The target is aspartate racemase from Pseudomonadota, an enzyme that interconverts L- and D-aspartate. The binding site is mostly helical and mixes hydrophobic side chains with charged and polar ones.

Target sequence: MRRVGLIGGLSWESTRLYYDAINKTVAARLGGAHSAPLIVDSLNFAPIAQAQIEGRWDDAGAEVVEAAIRLNRAGVDAIAIGSNTMHKCAESVRDAVSVPLIHIVDPLTEALQRDGKSRPLLLATRFTMEQDYIRAPLAGAGITASIPDEADRAAIHQVIYDELIRGVVTEASRDKFLQVIATGRDAGADSVILGCTEIGLLINAENSPLPVYDTMALHSGAIADFILYGT

Starting design, an 81-residue helical minibinder: SPEETLEDFFNALEIAQYYAARGIDWSALPSFREQMEKYFERFGLEEEFDELLELVLTDEAISFLNDLYTRISRNPEEYLQ

Predicted structure:
């Protein structure tokens, strides 16, 4: 097995989910008491969040690059950034280390292309759906992501922050998300991207009217595949 | 540019909602509170900031921030002057 360095703490709640998903995948493939060889560099979120709200992306990125250098020095075989937003500094990480970066968009793009999907519906927080940092890389690969209308973006966002992050799951909110997905399907979407982990509490492959592509699950799966197979 | 500053404000509104969802009182974080206050003053929303400070740890904080986001995004030209 290979060893992966995970840059975490962005937030620690999402890092916990990465750790869980990667270890479960390794244990399912190898059985017994097998677990994932990981080094987690868990950053302090508060100063990075402050840099982000001030628009100081170079300062936020420098913290991630320093974590990548520590992990490279520790002898990991690859590095992953446990934050969608901090992939903005992915090229700076690549430049600073001698091991591969397992980028979040790459397994998403590969899965969509492998399955012949080119028009996904993106569901996420409101800022993520309305910003280009997921959609622009997908467009570069010939994948045109759409987003719900304004009223539905506001409703999805409200459910994420008022309910799902707090661990509250209701059938009314599930039905709303399923309606939004069905509306996107009727408008020409061929798949749905879950760009926020908490949406998986409501939506999965078994209840969705469209094929589901969960960004964290795909990224964690790519990390586990590298640990197991070196690819 | 005023458009880039408005985009940074939208990002700040979402981070404030993240903190509220986690039960974190961002108004007790001096640098964060100061930056939020600067945005609200920049866009003529001082009364909304005073109202938000009363709501920060309440169940209404997230809906207040989301409704404010909606109001601004429907008429962004009113805030870019």
């Amino acid at each position: 097995m290979r060893r992966v360095g995970l840059i975490g703490g962005l937030s620690w709640e999402s890092t916990r989910l990465y750790y869980d998903a990667i270890n479960k995948t390794v244990a399912a493939r190898l059985g017994g008491a097998h677990s994932a060889p990981l080094i987690v560099d868990s950053l302090n979120f508060a100063p990075i969040a402050q840099a982000q709200i001030e628009g100081r992306w170079d300062d936020a990125g420098a913290e991630v690059v320093e974590a990548a250098i520590r992990l490279n020095r520790a002898g990991v075989d690859a590095i992953a950034i446990g934050s969608n937003t901090m992939h903005k500094c992915a090229e700076s990480v690549r430049d600073a280390v001698s091991v591969p970066l397992i980028h979040i968009v790459d397994p998403l793009t590969e899965a969509l292309q492998r399955d012949g999907k080119s028009r996904p519906l993106l569901l996420a927080t409101r800022f993520t759906m309305e910003q280009d940092y997921i959609r622009a890389p997908l467009a570069g690969a010939g994948i045109t992501a759409s987003i719900p209308d304004e009223a539905d973006r506001a409703a999805i966002h409200q459910v994420i922050y008022d309910e799902l992050i707090r661990g509250v799951v209701t059938e009314a909110s599930r039905d709303k998300f399923l309606q939004v997905i069905a509306t996107g399907r009727d408008a020409g979407a061929d798949s749905v991207i879950l760009g926020c982990t908490e949406i998986g509490l409501l939506i999965n492959a078994e209840n969705s009217p469209l094929p589901v592509y969960d960004t964290m699950a795909l990224h964690s799966g790519a990390i586990a595949d590298f640990i197991l197979y070196g690819t | 540019s005023p458009e880039e500053t408005l985009e940074d404000f939208f990002n700040a509104l979402e981070i404030a909602q993240y903190y509220a969802a986690r039960g974190i009182d961002w108004s007790a974080l001096p640098s964060f509170r100061e930056q939020m206050e600067k945005y609200f003053e920049r866009f003529g929303l001082e009364e909304e900031f005073d109202e938000l400070l009363e709501l920060v740890l309440t169940d209404e904080a997230i809906s207040f921030l989301n409704d404010l986001y909606t109001r601004i995004s429907r008429n962004p030209e009113e805030y870019l002057q």

Binder helix 1 runs across target Phe45, Ile53, Phe127 and Tyr161. Helix 2 meets target Gln50, Ile53 and Glu54, while helix 4 faces target Arg126, Glu130, Glu150 and Asp162. All structures and outcomes here are computational predictions, made without any lab measurement. Each trial edits the parent sequence, meaning the best design so far, and only improvements carry forward.

## Trial 1: Positions 66 and 70

Asn66→Trp and Thr70→Trp change binder helix 4. Both original residues hydrogen-bond to target Arg126, and Asn66 also bonds to target Gln158 and the Ala154 backbone while resting against His157. Compared with the parent sequence, the pair produces far looser predicted binding. The binder can no longer be placed reliably. Two bulky rings probably fit poorly in this polar network, though neither can be blamed individually.

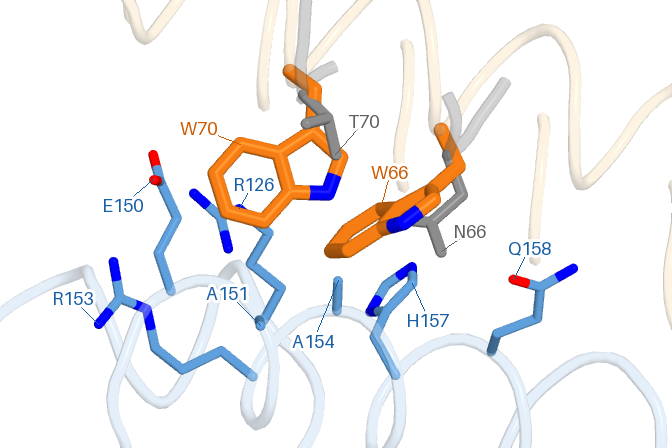
Asn66→Trp and Thr70→Trp near target Arg126, Ala154 and Gln158, with old side chains gray, new ones orange and target residues blue. Dashes in these pictures mark polar contacts in a single prediction; the text goes by what most predictions agree on, which may be fewer bonds.

## Trial 2: Positions 11 and 62

Asn11→Phe replaces a helix 1 residue touching target Phe127, and Ile62→Thr replaces a helix 4 residue touching target Tyr161 and Asp162. On this prediction, the edits would make binding stronger, and both carry forward. Phe11 nestles among target Gln52, Trp57, Thr85 and Phe127, while Thr62 hydrogen-bonds to Asp162. The gain could come from filling a partly aromatic pocket, giving an acid a polar partner, or both.

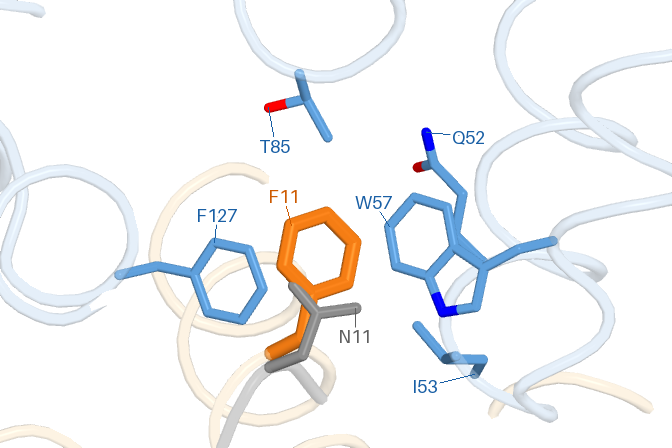
Asn11→Phe among target Gln52, Trp57, Thr85 and Phe127.

## Trial 3: Position 69

Tyr69→Arg removes a helix 4 ring that lies against target Arg126 and Glu130 and hydrogen-bonds to the latter. Relative to the parent sequence, this binder shows a large loss of predicted affinity. No dependable bound arrangement emerges. Although arginine could pair with Glu130, it likely gives up the ring's packing and is repelled by Arg126.

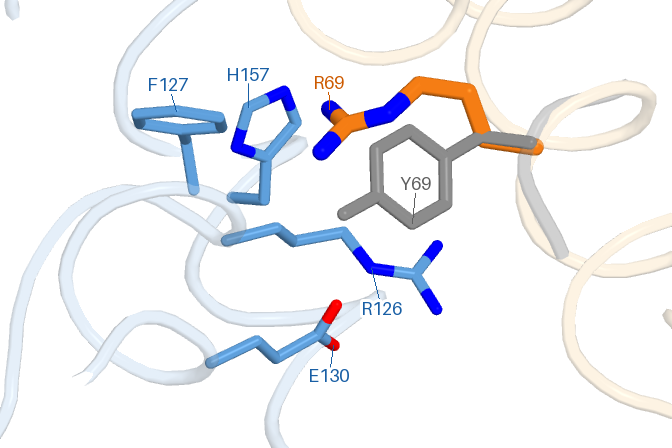
Tyr69→Arg laid onto the earlier design's pose, near target Arg126 and Glu130.

## Trial 4: Position 20

Ala20→Glu puts an acid on helix 1, where alanine only grazes target Arg166. Against the parent sequence, the variant roughly ties on predicted affinity, so alanine stays. Glutamate makes equally marginal contact with Arg166 and forms no salt bridge, suggesting that it sits too far toward the rim to help.

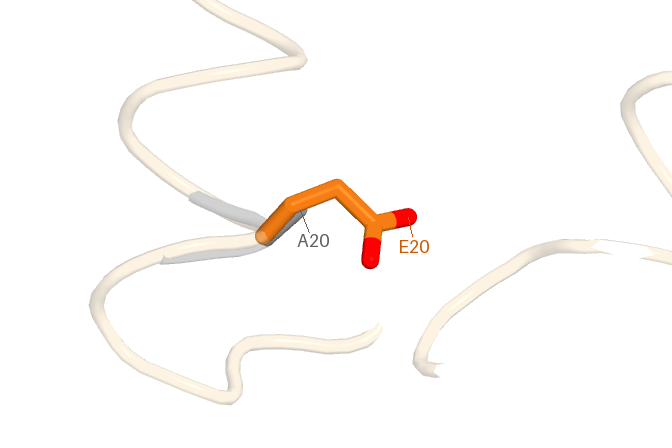
Ala20→Glu, with no target residue close enough to draw.

## Trial 5: Position 11

Phe11→Tyr adds a hydroxyl to the binder ring lying among target Gln52, Trp57, Thr85 and Phe127. Assessed against the parent sequence, its predicted binding is judged worse. Tyrosine keeps those neighbours and hydrogen-bonds to Gln52. Elsewhere, binder Ser63 gains a bond to target Gln158, but binder Thr62 loses its bond to target Asp162 and binder Tyr19 leaves target Phe45. Accommodating the hydroxyl may shift the whole binder.

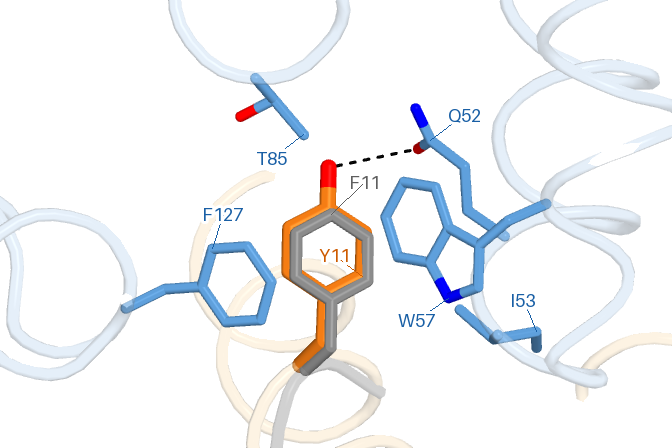
Phe11→Tyr among target Gln52, Trp57, Thr85 and Phe127.

## Trial 6: Positions 18 and 32

Tyr18→Phe alters a helix 1 residue that hydrogen-bonds to target Glu13 and touches Phe45. Phe32→Glu alters a helix 2 residue that covers target Ile53 and bonds through its backbone to Gln50. Together they produce looser modelled binding than the parent sequence. Phe18 touches target Ser11 and Phe45 but cannot bond to Glu13, while Glu32 contacts Gln50 and Ile53 without the backbone bond. Either the missing bonds or a charge beside hydrophobic Ile53 could be responsible.

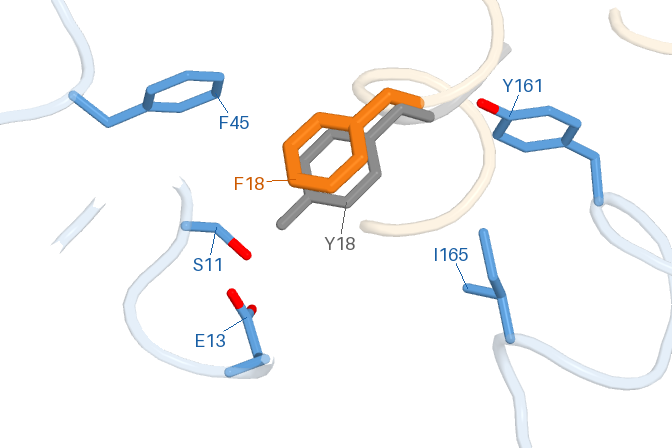
Tyr18→Phe beside target Ser11, Glu13 and Phe45.

## Trial 7: Positions 12 and 66

Ala12→Phe enlarges a helix 1 residue facing target Ile53, and Asn66→Ser shortens a binder residue bonded to target Arg126 and the Ala154 backbone. On this prediction, the pair would make binding much weaker. The binder's placement becomes uncertain. Phenylalanine may collide with Ile53 and serine may fall short of its partners, but the trial cannot separate these effects.

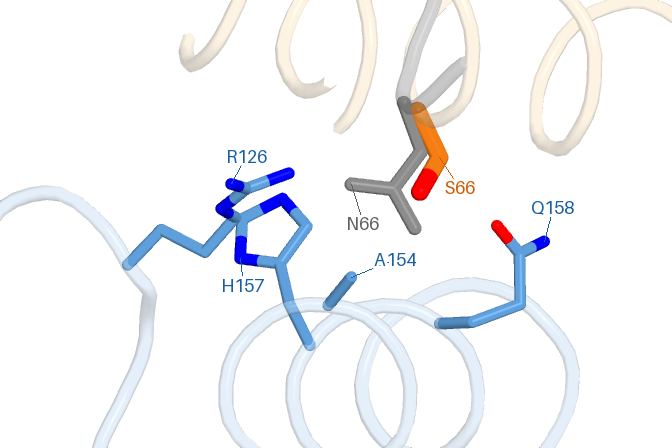
Asn66→Ser laid onto the earlier design's pose, near target Arg126 and Ala154.

## Trial 8: Positions 5 and 15

Thr5→Ser and Ile15→Val each trim a carbon from helix 1. Thr5 has no consistent target contact, whereas Ile15 leans on target Ile53. In comparison to the parent sequence, this binder shows a loss of computed affinity. Ser5 still lacks a partner and Val15 still touches Ile53, so the contacts offer no clear explanation. Thinner packing by valine is one possibility.

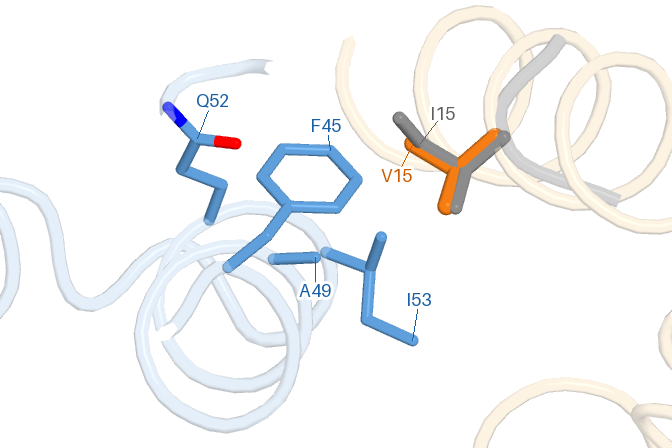
Ile15→Val near target Phe45, Ala49 and Ile53.

## Trial 9: Positions 18 and 35

Tyr18→Ile removes the binder ring that reaches target Glu13 and Phe45, and Gln35→Phe replaces a helix 2 residue lying along target Ile53 and Glu54. Against the parent sequence, the variant loses heavily on predicted affinity. Ile18 touches only target Tyr161, and Phe35 only Glu54. Binder Glu14 also loses target His157 and its bond to the Phe127 backbone, and binder Tyr19 leaves Phe45, suggesting that helix 1 sits less snugly.

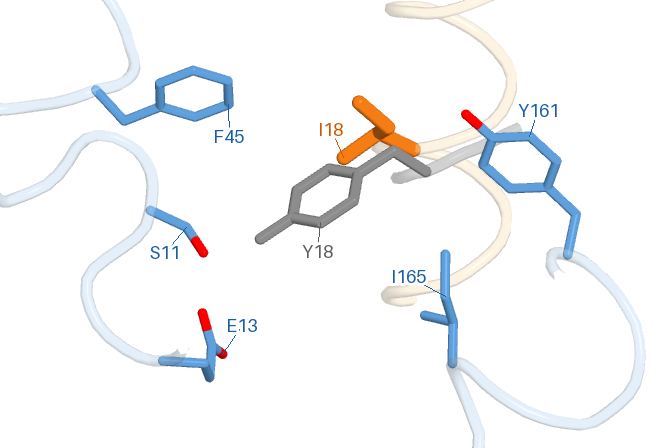
Tyr18→Ile near target Glu13, Phe45 and Tyr161.

## Trial 10: Positions 7 and 14

Glu7→Arg and Glu14→Asp both change helix 1. Glu7 skims target Phe127 and Gln131, while Glu14 lies against target Phe127 and His157 and hydrogen-bonds to Thr125 and the Phe127 backbone. Set beside the parent sequence, the variant's modelled binding is judged worse. Arg7 rests on Gln131. Asp14 still touches Phe127 but trades the old bonds for one to target Tyr161. The shorter acid plausibly lacks reach, though Arg7 may contribute.

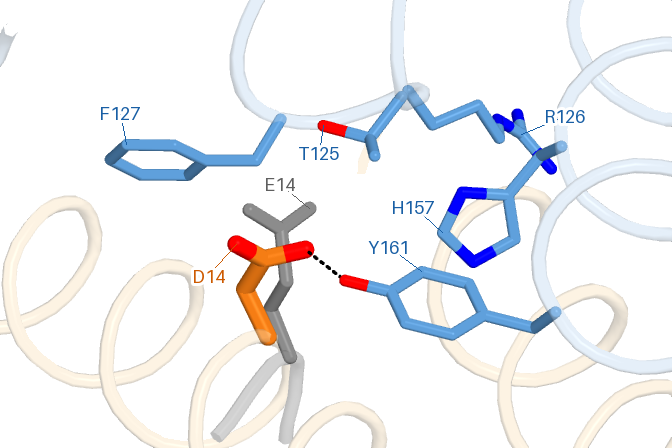
Glu14→Asp near target Thr125, Phe127, His157 and Tyr161.

## Trial 11: Position 20

Ala20→Asn places a neutral amide where the binder's alanine brushes target Arg166. Compared with the parent sequence, the edit produces tighter predicted binding, and it carries forward. Asn20 has no persistent partner on the target, so the contacts do not explain the gain.

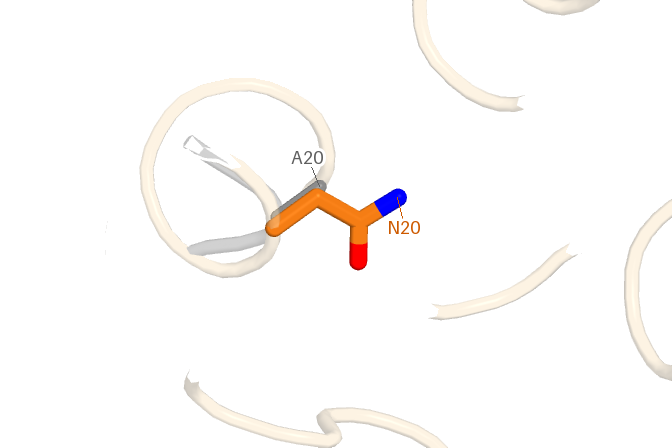
Ala20→Asn, with no target residue near enough to draw.

## Trial 12: Positions 32 and 39

Phe32→Leu and Tyr39→His shrink two helix 2 residues that cover target Ile53. Tyr39 also hydrogen-bonds to that residue's backbone, and the Phe32 backbone bonds to target Gln50. On this prediction, the edits would make binding far weaker. Leu32 touches Gln50 and Ile53 but loses its bond, while His39 keeps its bond but loses the packing. Other contacts rearrange, including a new salt bridge from binder Glu7 to target Lys88. The smaller pair probably encloses Ile53 less well.

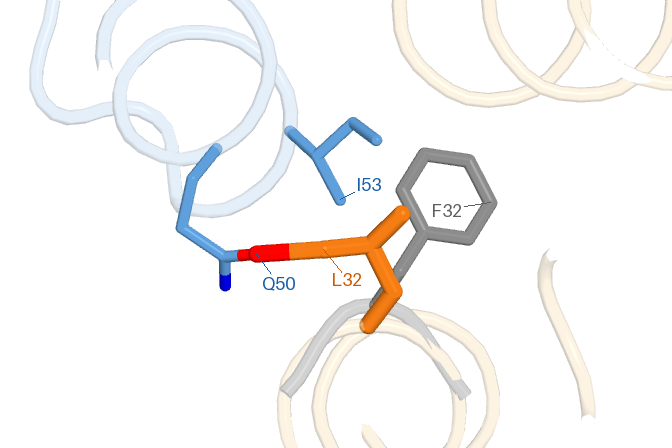
Phe32→Leu beside target Gln50 and Ile53.

## Trial 13: Positions 11 and 70

Phe11→Gln removes the binder ring from the pocket beside target Trp57. Thr70→Ser trims a binder residue that bonds to target Arg126 and touches Glu150. Relative to the parent sequence, this binder shows a loss of expected affinity. Gln11 bonds to target Gln52 and touches Phe127 but leaves Trp57 and Thr85, and Ser70 retains only the Arg126 bond. Reduced packing at either position may outweigh the added hydrogen bond.

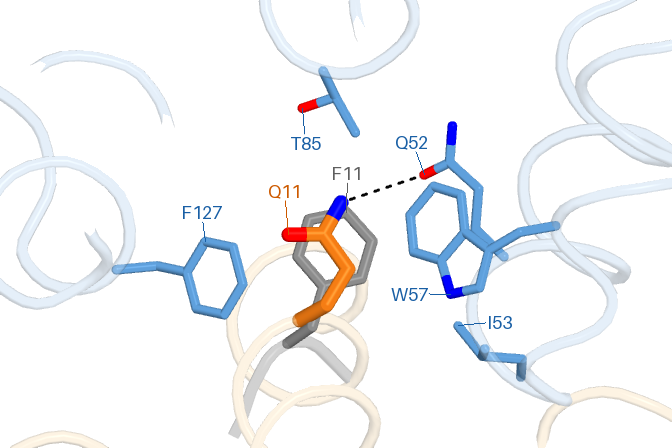
Phe11→Gln among target Gln52, Trp57, Thr85 and Phe127.

## Trial 14: Position 22

Arg22→Met neutralizes a helix 1 residue that forms a salt bridge with target Glu13, lies against Ile165 and bonds to its backbone. Against the parent sequence, the variant loses on predicted affinity. Methionine scarcely reaches either partner, although the backbone of binder Ala21 gains a bond to target Arg166. The position appears to need arginine's charge and hydrogen-bond donors.

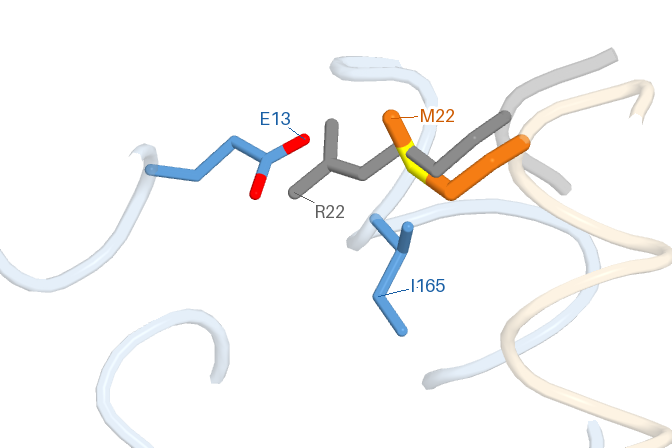
Arg22→Met beside target Glu13 and Ile165.

## Trial 15: Position 12

Ala12→Leu enlarges the binder side chain that sits against target Ile53. Assessed against the parent sequence, its predicted binding is judged far worse. There is no trustworthy bound model to inspect, but the likely cause is too little room beside Ile53. Crowding would also fit the result of trial 7, which includes phenylalanine here.

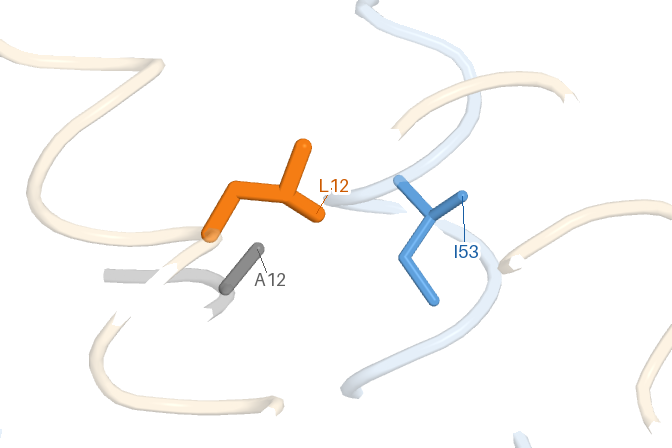
Ala12→Leu beside target Ile53.

## Trial 16: Position 8

Asp8→Asn neutralizes a helix 1 residue that touches target Gly55 and hydrogen-bonds to Trp57. Compared with the parent sequence, the edit produces tighter computed binding and is kept. Asn8 retains the Trp57 bond but leaves Gly55. Binder Ser31 gains packing against target Gln50, while binder Tyr18 loses target Tyr161. These shifts do not clearly explain the gain, though a neutral amide may be easier to shield from water than an acid.

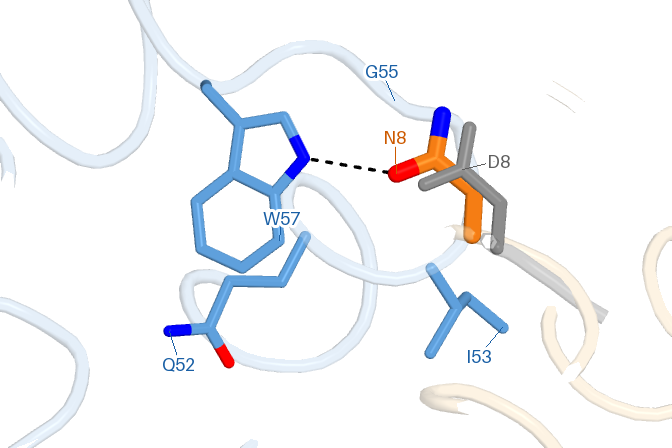
Asp8→Asn near target Gly55 and Trp57.

## The resulting design

The best design comes from trial 16 and carries Asp8→Asn, Asn11→Phe, Ala20→Asn and Ile62→Thr. Its interface is confidently modelled, and its predicted binding is far better than the starting design's.

Final sequence: SPEETLENFFFALEIAQYYNARGIDWSALPSFREQMEKYFERFGLEEEFDELLELVLTDEATSFLNDLYTRISRNPEEYLQ

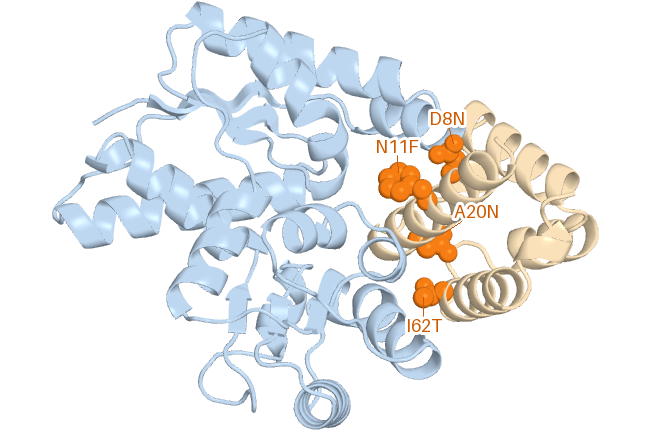
The whole final complex, with the target pale blue, the binder pale orange and side chains that differ from the start as orange spheres.

## What this target wants from a binder

On binder helix 1, the predictions favor phenylalanine at 11 for the target's Trp57 and Phe127 pocket, arginine at 22 for target Glu13, and asparagine at 8 and, for unclear reasons, at 20. Paired edits also support a long acid at 14 to reach target Thr125 and tyrosine at 18 to span target Glu13 and Phe45.

Around target Ile53, they favor a close fit, with a small alanine at binder position 12. Paired edits point to keeping binder Ile15, Phe32, Gln35 and Tyr39 as well.

On binder helix 4, they favor tyrosine at 69 against target Arg126 and Glu130. Less certainly, they support compact polar residues around it: Thr62, Asn66 and Thr70.

The clearest things to avoid are bulk at 12, arginine at 69, an added hydroxyl at 11 and methionine at 22. Tryptophans at both 66 and 70, or smaller residues at both 32 and 39, are also strongly disfavored. A new hydrogen bond or salt bridge is no assurance of better predicted binding when existing contacts are lost along the way.